Client: The target is PaaC, a 1,2-phenylacetyl-CoA epoxidase subunit from Aeromicrobium: MNLTLELADDALILSHRCSEWLTRSPEIELDIAFGNIGLDLLGQARSLYALVGDEDRLAYHRDAPEWRNCTLVELPNGDFAFSMMRLLAFASYECALFRTDPDTDELRAIFAKAAKEAAYHLEHAEAWVLRLGDGTDVSHGRMQDAADAVWPLLTELCSSAPEVEAAVRTQLAAILTAATLTVPTAAAPTQRGEHTPHLAELLGEMQSLAREHEGATW

The starting design is a 68-residue minibinder: SEKLEEFIDEKLDFFGNEINETADFLADFFVLDDEYIEYIYEYLKKKGEERGLDVDWDDVLKALKRRR

Here is the predicted structure of the unmutated complex.
């Protein structure tokens, strides 16, 4: 069950980071693909939590040390380049993961459904990374900074399914090269279960409404 | 709309004050109607003039309308 909870936590936290872009955006309709990515990740998280236990308790009543998400998804959104590079890495991981054969029929069904979602997320993020890498000198520099920030976190991201890490790194390197970016080489010694203060901050925002309504109804 | 202007300012900074590239981004990031296109165009024009940028404003408007 480590994979199931780890992926659910990753997807939920990343879905929340995606929703922050919607709340920061003005009252203009966003491109529909961007909005749907956050909803896809939320749906994946809910399906996975249903296999682990009580979705409400898992999402809204755990403290930070109980969470199994990787560092990548809990970091602040940063600029658009960082958010697209993060999405690219996560979507690449999910695409590779969802091509494996999981142990249970329930996971197999979730993977089959989510595989198409992950492919669209990857295509969307790849298009932005290519465009911004070849955009202006400033957007190129920001995309390179994003690549340098994300690349060290790939081993931790893939730790739920270490067998896919090589494929993920190969795919990301090809996309970075196509975007005229330098492929980073650094590695961070991060591991799941060790969190930045950013997770506690995010959980405080995400869980405050649930705790407020729980108290108000009693 | 102050929230939209803050967002546009952030994207101008992101693109190094390249007005046309910023307009291209906004046209792809949002689903723009004619009212929003006119608003964004006038705001970008204001910022370009304030910053002394040499800009082909016909190209900027064309970029904002590209998805139409």
């Amino acid at each position: 069950m480590n994979l199931t909870l780890e992926l659910a936590d990753d997807a939920l936290i990343l879905s929340h980071r995606c929703s922050e872009w919607l709340t920061r955006s003005p009252e203009i309709e966003l491109d529909i693909a961007f909005g749907n990515i956050g909803l896809d990740l939320l749906g994946q998280a809910r399906s996975l939590y249903a296999l682990v236990g009580d979705e409400d308790r898992l999402a809204y009543h755990r403290d930070a040390p109980e969470w199994r998400n990787c560092t990548l998804v809990e970091l602040p959104n940063g600029d658009f380049a960082f958010s697209m590079m993060r999405l690219l890495a996560f979507a690449s991981y999910e695409c590779a993961l969802f091509r494996t054969d999981p142990d249970t029929d329930e996971l197999r069904a979730i993977f089959a459904k989510a595989a198409k979602e992950a492919a669209y997320h990857l295509e969307h993020a790849e298009a932005w990374v290519l465009r911004l890498g070849d955009g202006t000198d400033v957007s190129h520099g920001r995309m390179q900074d994003a690549a340098d920030a994300v690349w060290p976190l790939l081993t931790e991201l893939c730790s739920s399914a270490p067998e896919v890490e090589a494929a993920v790194r190969t795919q990301l390197a090809a996309i970075l090269t196509a975007a005229t970016l330098t492929v980073p080489t650094a590695a961070a010694p991060t591991q799941r279960g060790e969190h930045t203060p950013h997770l506690a901050e995010l959980l405080g925002e995400m869980q405050s409404l649930a705790r407020e309504h729980e108290g108000a109804t009693w | 709309s102050e929230k939209l202007e803050e967002f546009i300012d952030e994207k101008l900074d992101f693109f190094g004050n390249e007005i046309n590239e910023t307009a291209d981004f906004l046209a792809d990031f949002f689903v723009l109607d004619d009212e929003y296109i006119e608003y964004i165009y006038e705001y970008l024009k204001k910022k370009g003039e304030e910053r002394g940028l040499d800009v082909d404003w016909d190209d900027v408007l064309k970029a904002l309308k590209r998805r139409r």

Where does it sit?

Consultant: All structures and binding changes here are computed, with nothing measured in the lab. The binder's first two helices cover target F80, W128 and L132, bordered by target D79, R131 and R142. The start of helix 1 and the loop after helix 2 meet the target loop running from S25 to D31. I mark target residues as such; all others are the binder's.

Client: Take F15I, F25E and D28N. F15 in helix 1 touches target L132, T136 and S139. In helix 2, F25 touches target F80 and W128, and D28 meets target W128 and R131. Is this variant predicted to be less sticky?

Consultant: Yes, it is predicted to be less sticky, so the start remains our baseline, the best design so far. No reliable pose emerges. Losing two aromatic rings and a salt bridge may explain it, but their effects can't be separated.

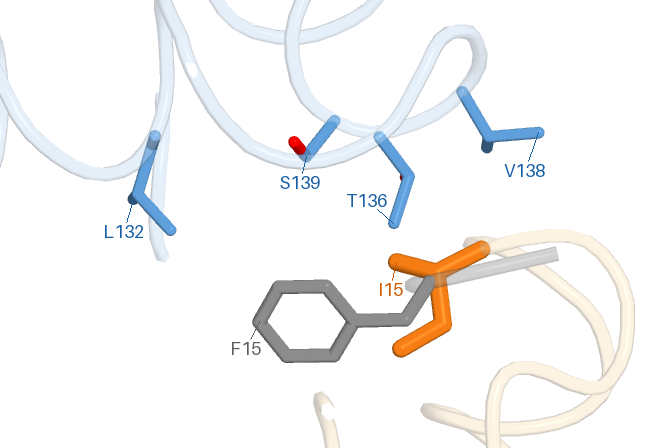
F15I laid onto the earlier pose near target L132, T136 and S139, with the old side chain gray, the new one orange and target residues blue. Dashes in these pictures mark polar contacts in a single prediction; some don't hold up in repeat predictions, and the text doesn't count them.

Client: F14 in helix 1 touches target D79, A81, L132, S139 and R142. F29 in helix 2 rests on target L30 and F80, and Y36 in helix 3 meets target E27 and I28. Gain, loss or no change from F14E, F29M and Y36T?

Consultant: A large predicted gain, and all three enter the baseline. E14 hydrogen-bonds to the backbone of target F80, M29 lies against target L30 and F34, and T36 grazes target I28. E21 also gains a salt bridge to target R131. The new polar bonds and methionine's flexibility may help, though no mutation is isolated.

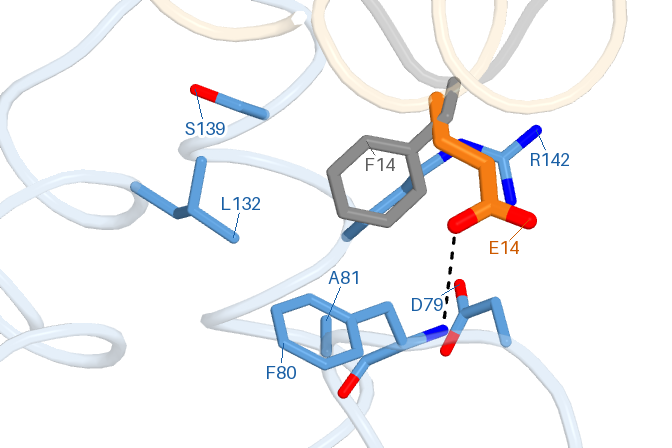
F14E among target D79, F80 and R142.

Client: E10 in helix 1 forms a salt bridge with target R24. In the loops, F30 touches target S25, P26, I28 and L30, while R67 has no lasting partner. Is weaker binding predicted with E10W, F30N and R67N?

Consultant: Yes, much weaker binding is predicted, and the binder can't be placed with confidence. Plausibly, polar asparagine can't replace F30's packing, and the missing salt bridge adds to the cost.

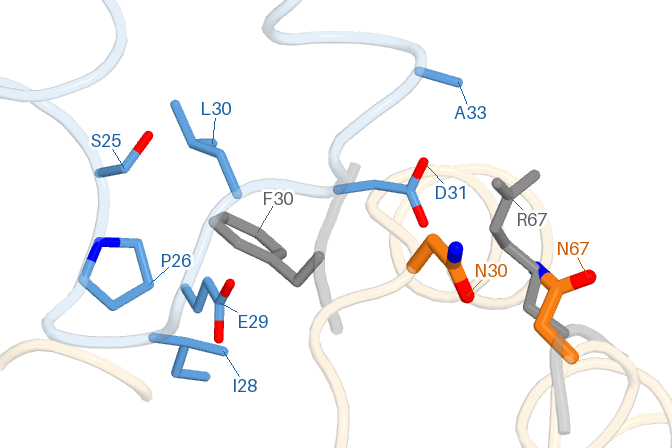
F30N and R67N laid onto the earlier pose, with target P26, I28, L30 and D31.

Client: K11 in helix 1 only brushes target W21. Is the K11V variant predicted to bind worse than the baseline?

Consultant: Yes, far worse in the prediction. V11 finds no stable contact, and although a few contacts appear elsewhere, L4, F7 and F30 all leave target P26. Valine's branched side chain suits helices poorly, so it may disturb how helix 1 sits.

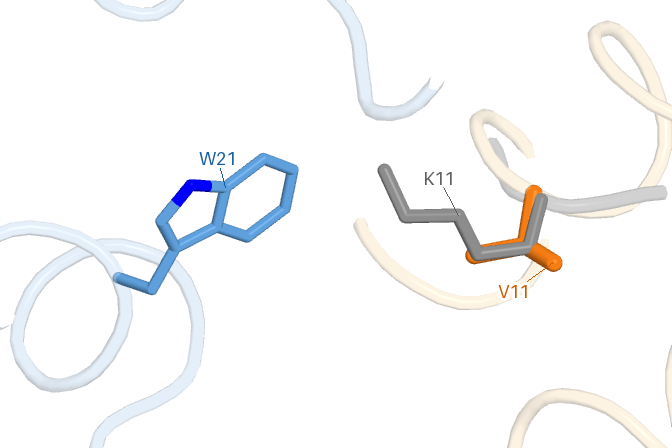
K11V beside target W21.

Client: Say we engineer in E10W, F25L and F30L. E10 pairs with target R24, F25 touches target F80 and W128, and F30 lies along the target loop. Gain, loss or no real change?

Consultant: A large predicted loss, with no dependable pose. Leucine keeps the hydrophobic character but may not fill the space of either ring. However, E10W appears in both losing variants that alter F30, so it could be responsible too.

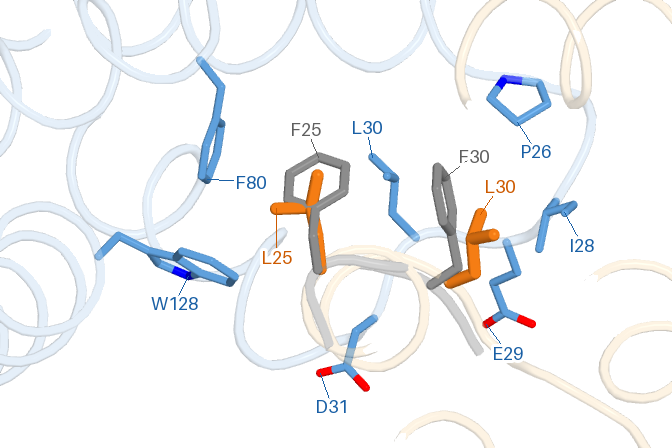
F30L and F25L laid onto the earlier pose, with target I28, L30, F80 and W128.

Client: L26 in helix 2 makes no consistent target contact. With L26F, does the modelled binder become less sticky?

Consultant: No, it is predicted to be stickier, and L26F joins the baseline. F26 reaches target I28, while L4 leaves that residue and S1 gains hydrogen bonds to target E27. The larger ring probably covers a hydrophobic surface that leucine can't reach from here.

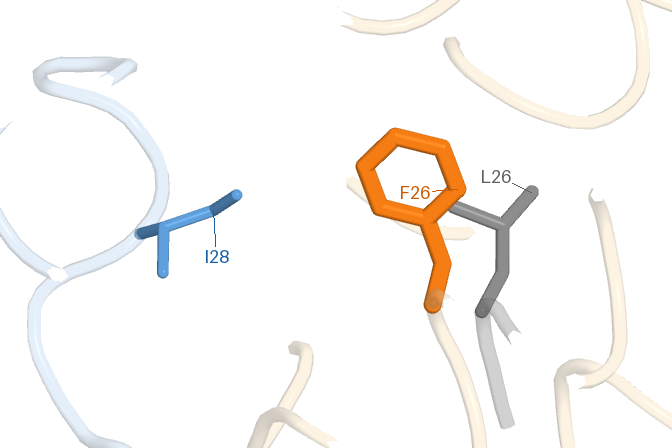
L26F beside target I28.

Client: Loop residue E18 rests on target T136, D28 pairs with target R131, and Y39 in helix 3 has no regular partner. Gain, loss or no change from E18N, D28E and Y39K?

Consultant: A predicted gain, and all three carry forward. N18 just skims target T136. E28 keeps the salt bridge and adds packing against target W128, and K39 pairs with target E27. Glutamate's extra reach and the new charge pair are both plausible contributors.

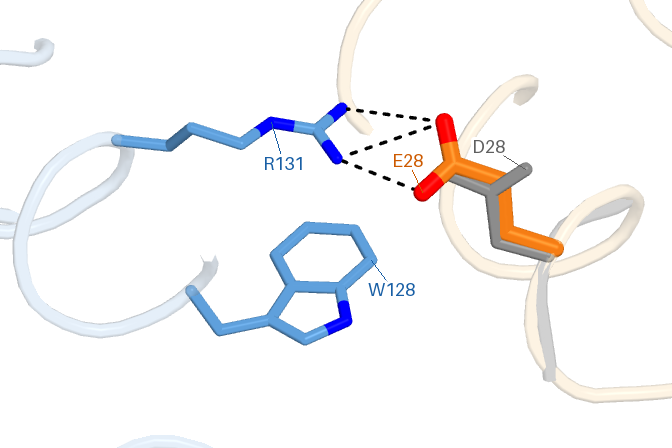
D28E with target W128 and R131.

Client: M29 now nestles among target A33, F34, F80, H124 and W128. Loop residue L32 touches target I28, and K39 pairs with target E27. Is the variant with M29F, L32N and K39Y expected to be worse at binding?

Consultant: Yes, it is predicted to be far worse, and its placement is uncertain. A rigid ring may fit methionine's pocket badly, but the variant also gives up a hydrophobic side chain and a salt bridge.

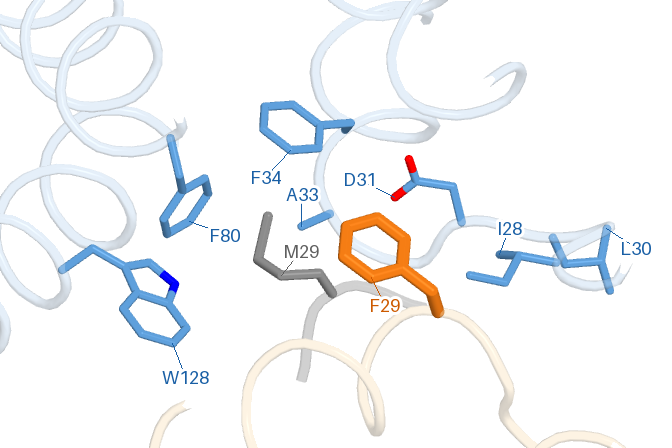
M29F laid onto the earlier pose near target A33, F34, F80 and W128.

Client: E14 touches target R142 and bonds to the backbone of target F80, while lying close to the like charge of target D79. Would E14L be expected to bind less well than the baseline?

Consultant: Yes, far weaker binding is predicted. L14 contacts target F80, L132, S139 and R142, but K11 and F15 both lose target F80. Leucine's side chain can't hydrogen-bond, which suggests that glutamate's bond helps position helix 1 and outweighs the nearby repulsion.

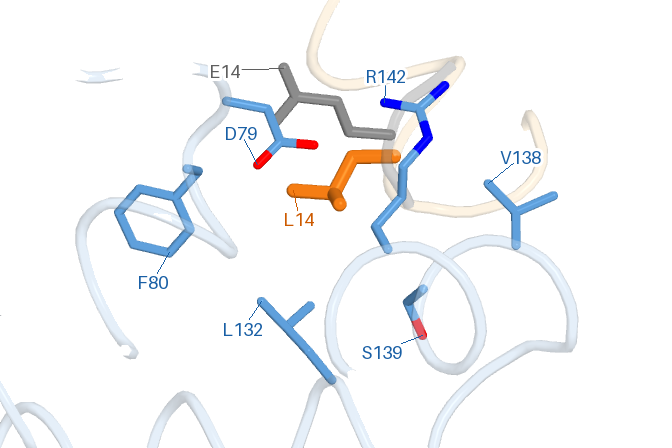
E14L among target D79, F80, S139 and R142.

Client: Say we introduce L4Y, F15L and M29R. L4 in helix 1 touches target S25 and E27, F15 lies on target F80 and L132, and M29 fills its pocket. Gain, loss or no real change?

Consultant: A large computed loss, without a trustworthy pose. Burying arginine's charge in a largely aromatic pocket is a likely cost, although the other mutations may share the blame.

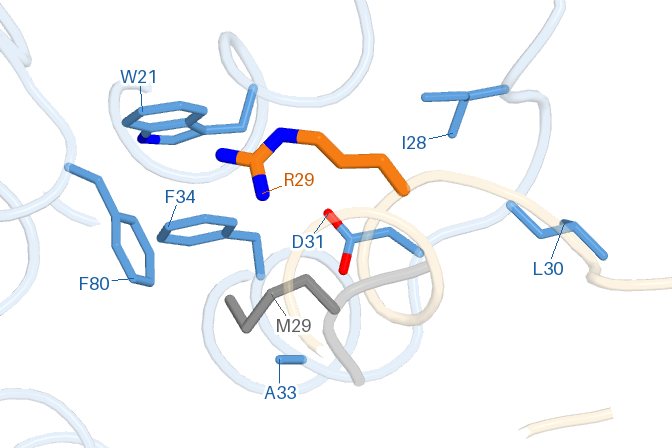
M29R laid onto the earlier pose near target A33, F34 and F80.

Client: Besides filling that pocket, M29 makes backbone hydrogen bonds with target I32 and A33. With M29A alone, does the modelled binder become less sticky?

Consultant: Yes, much less sticky in the prediction. A29 keeps those backbone bonds but loses the pocket packing, and F26 comes away from target I28. Backbone pairing seems insufficient without a side chain long enough to fill the space.

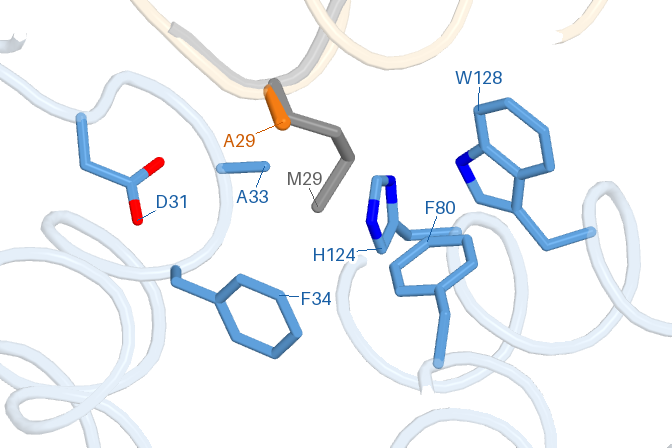
M29A among target F34, F80, H124 and W128.

Client: E28 leans on target W128 and forms a salt bridge with target R131. Gain, loss or no change from E28W?

Consultant: A large predicted loss, with no convincing bound arrangement. Both aspartate and glutamate here can pair with target R131, so tryptophan probably suffers from lacking their charge, from its bulk, or both.

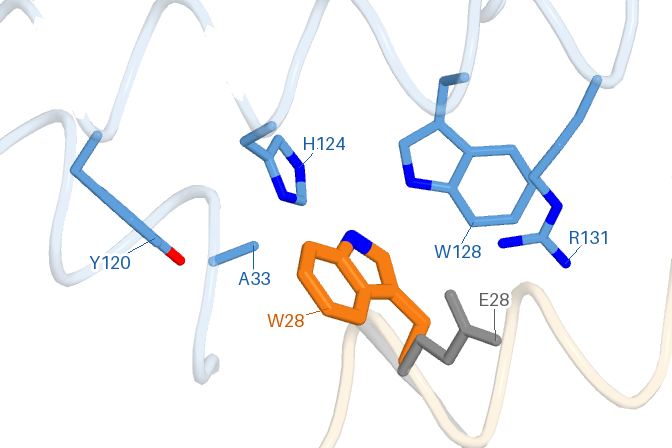
E28W laid onto the earlier pose near target H124, W128 and R131.

Client: F26 sits against target I28. Would the F26V variant be expected to bind less well?

Consultant: Yes, much weaker binding is predicted. V26 has no steady hold on the target, and helix 1 loses contacts with target W21, S25 and F80. Neither leucine nor valine maintains contact from this position, so reach appears to matter beyond hydrophobicity alone.

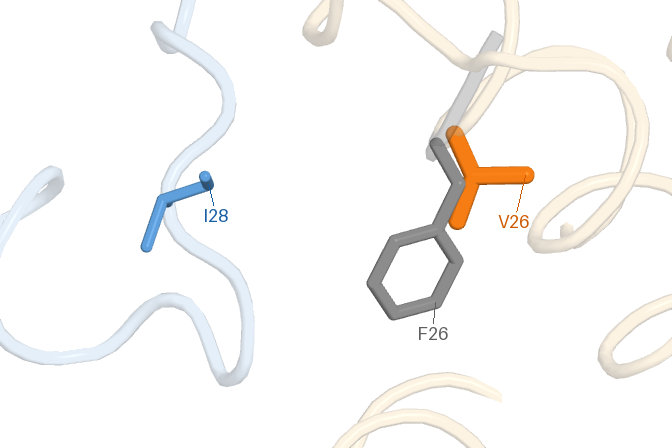
F26V beside target I28.

Client: In helix 1, L4 touches target S25 and E27, D13 grazes target V138 and R142, and E14 meets target D79, F80 and R142. Is the variant with L4R, D13M and E14W worse than the baseline?

Consultant: Yes, its computed binding is far worse, and no clear pose is found. Losing glutamate's hydrogen bond would fit the E14L result, but the accompanying mutations leave the cause open.

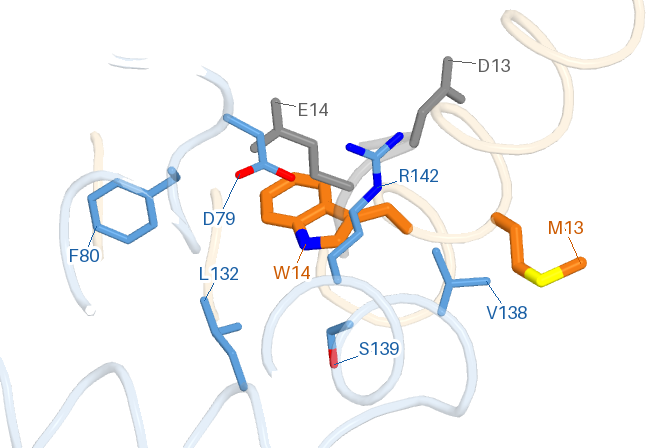
E14W and D13M laid onto the earlier pose near target D79, F80, V138 and R142.

Client: Say we build in L4Q, E10Q and F15L. L4 meets target S25 and E27, E10 pairs with target R24, and F15 covers target F80 and L132. Gain, loss or no real change?

Consultant: A large predicted loss, with the pose unresolved. These substitutions look mild, yet together they remove a charge pair and reduce hydrophobic surface, which may loosen helix 1 along its length.

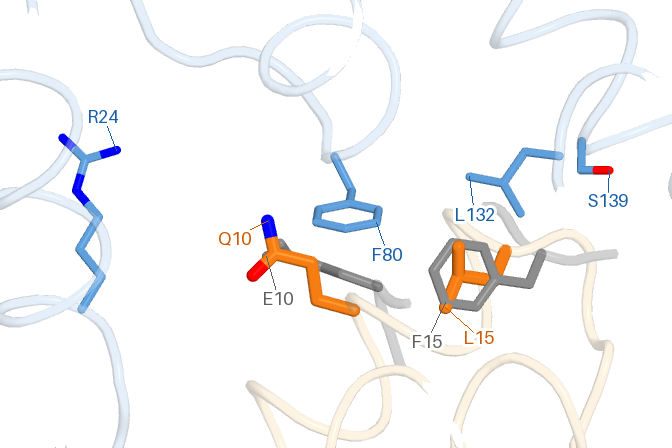
F15L and E10Q with target R24, F80, L132 and S139.

Client: D13 has only glancing contact with target V138 and R142. With D13Y, is the binder predicted to become less sticky?

Consultant: Yes, less sticky as modelled, so the baseline stands. Y13 settles against target R142, and the contacts don't explain the decline.

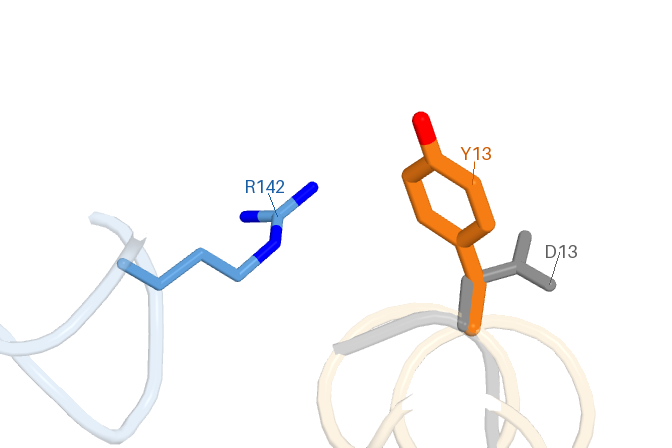
D13Y beside target R142.

Client: Which design comes out best overall?

Consultant: The one carrying F14E, E18N, L26F, D28E, F29M, Y36T and Y39K. It has a confidently modelled interface and is predicted to bind far better than the start: SEKLEEFIDEKLDEFGNNINETADFFAEMFVLDDETIEKIYEYLKKKGEERGLDVDWDDVLKALKRRR

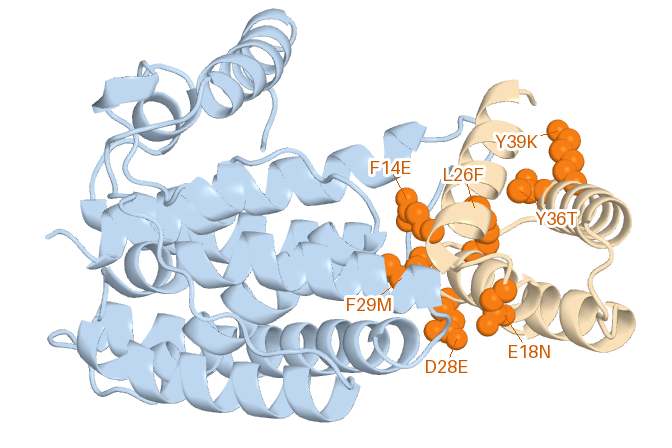
The whole final complex, with the target pale blue, the binder pale orange and side chains that differ from the start as orange spheres.

Client: What does this target want from a binder?

Consultant: Single mutations give the clearest guidance. In helix 2, the predictions favor phenylalanine at 26 to reach target I28, an acid at 28 to pair with target R131, and methionine at 29 to fill the pocket lined by target F34, F80, H124 and W128. In helix 1, they favor glutamate at 14 to bond with the backbone of target F80, and lysine over valine at 11, beside target W21.

Evidence elsewhere is less direct, because those positions change only in groups. The favored design keeps F15 and F25 against target F80, and F30 and L32 against target I28. It also pairs E10 with target R24 and K39 with target E27.

The predictions argue against shrinking positions 26 or 29, and against trading the acids at 13, 14 or 28 for hydrophobic or aromatic side chains, even where the replacement makes new contacts of its own.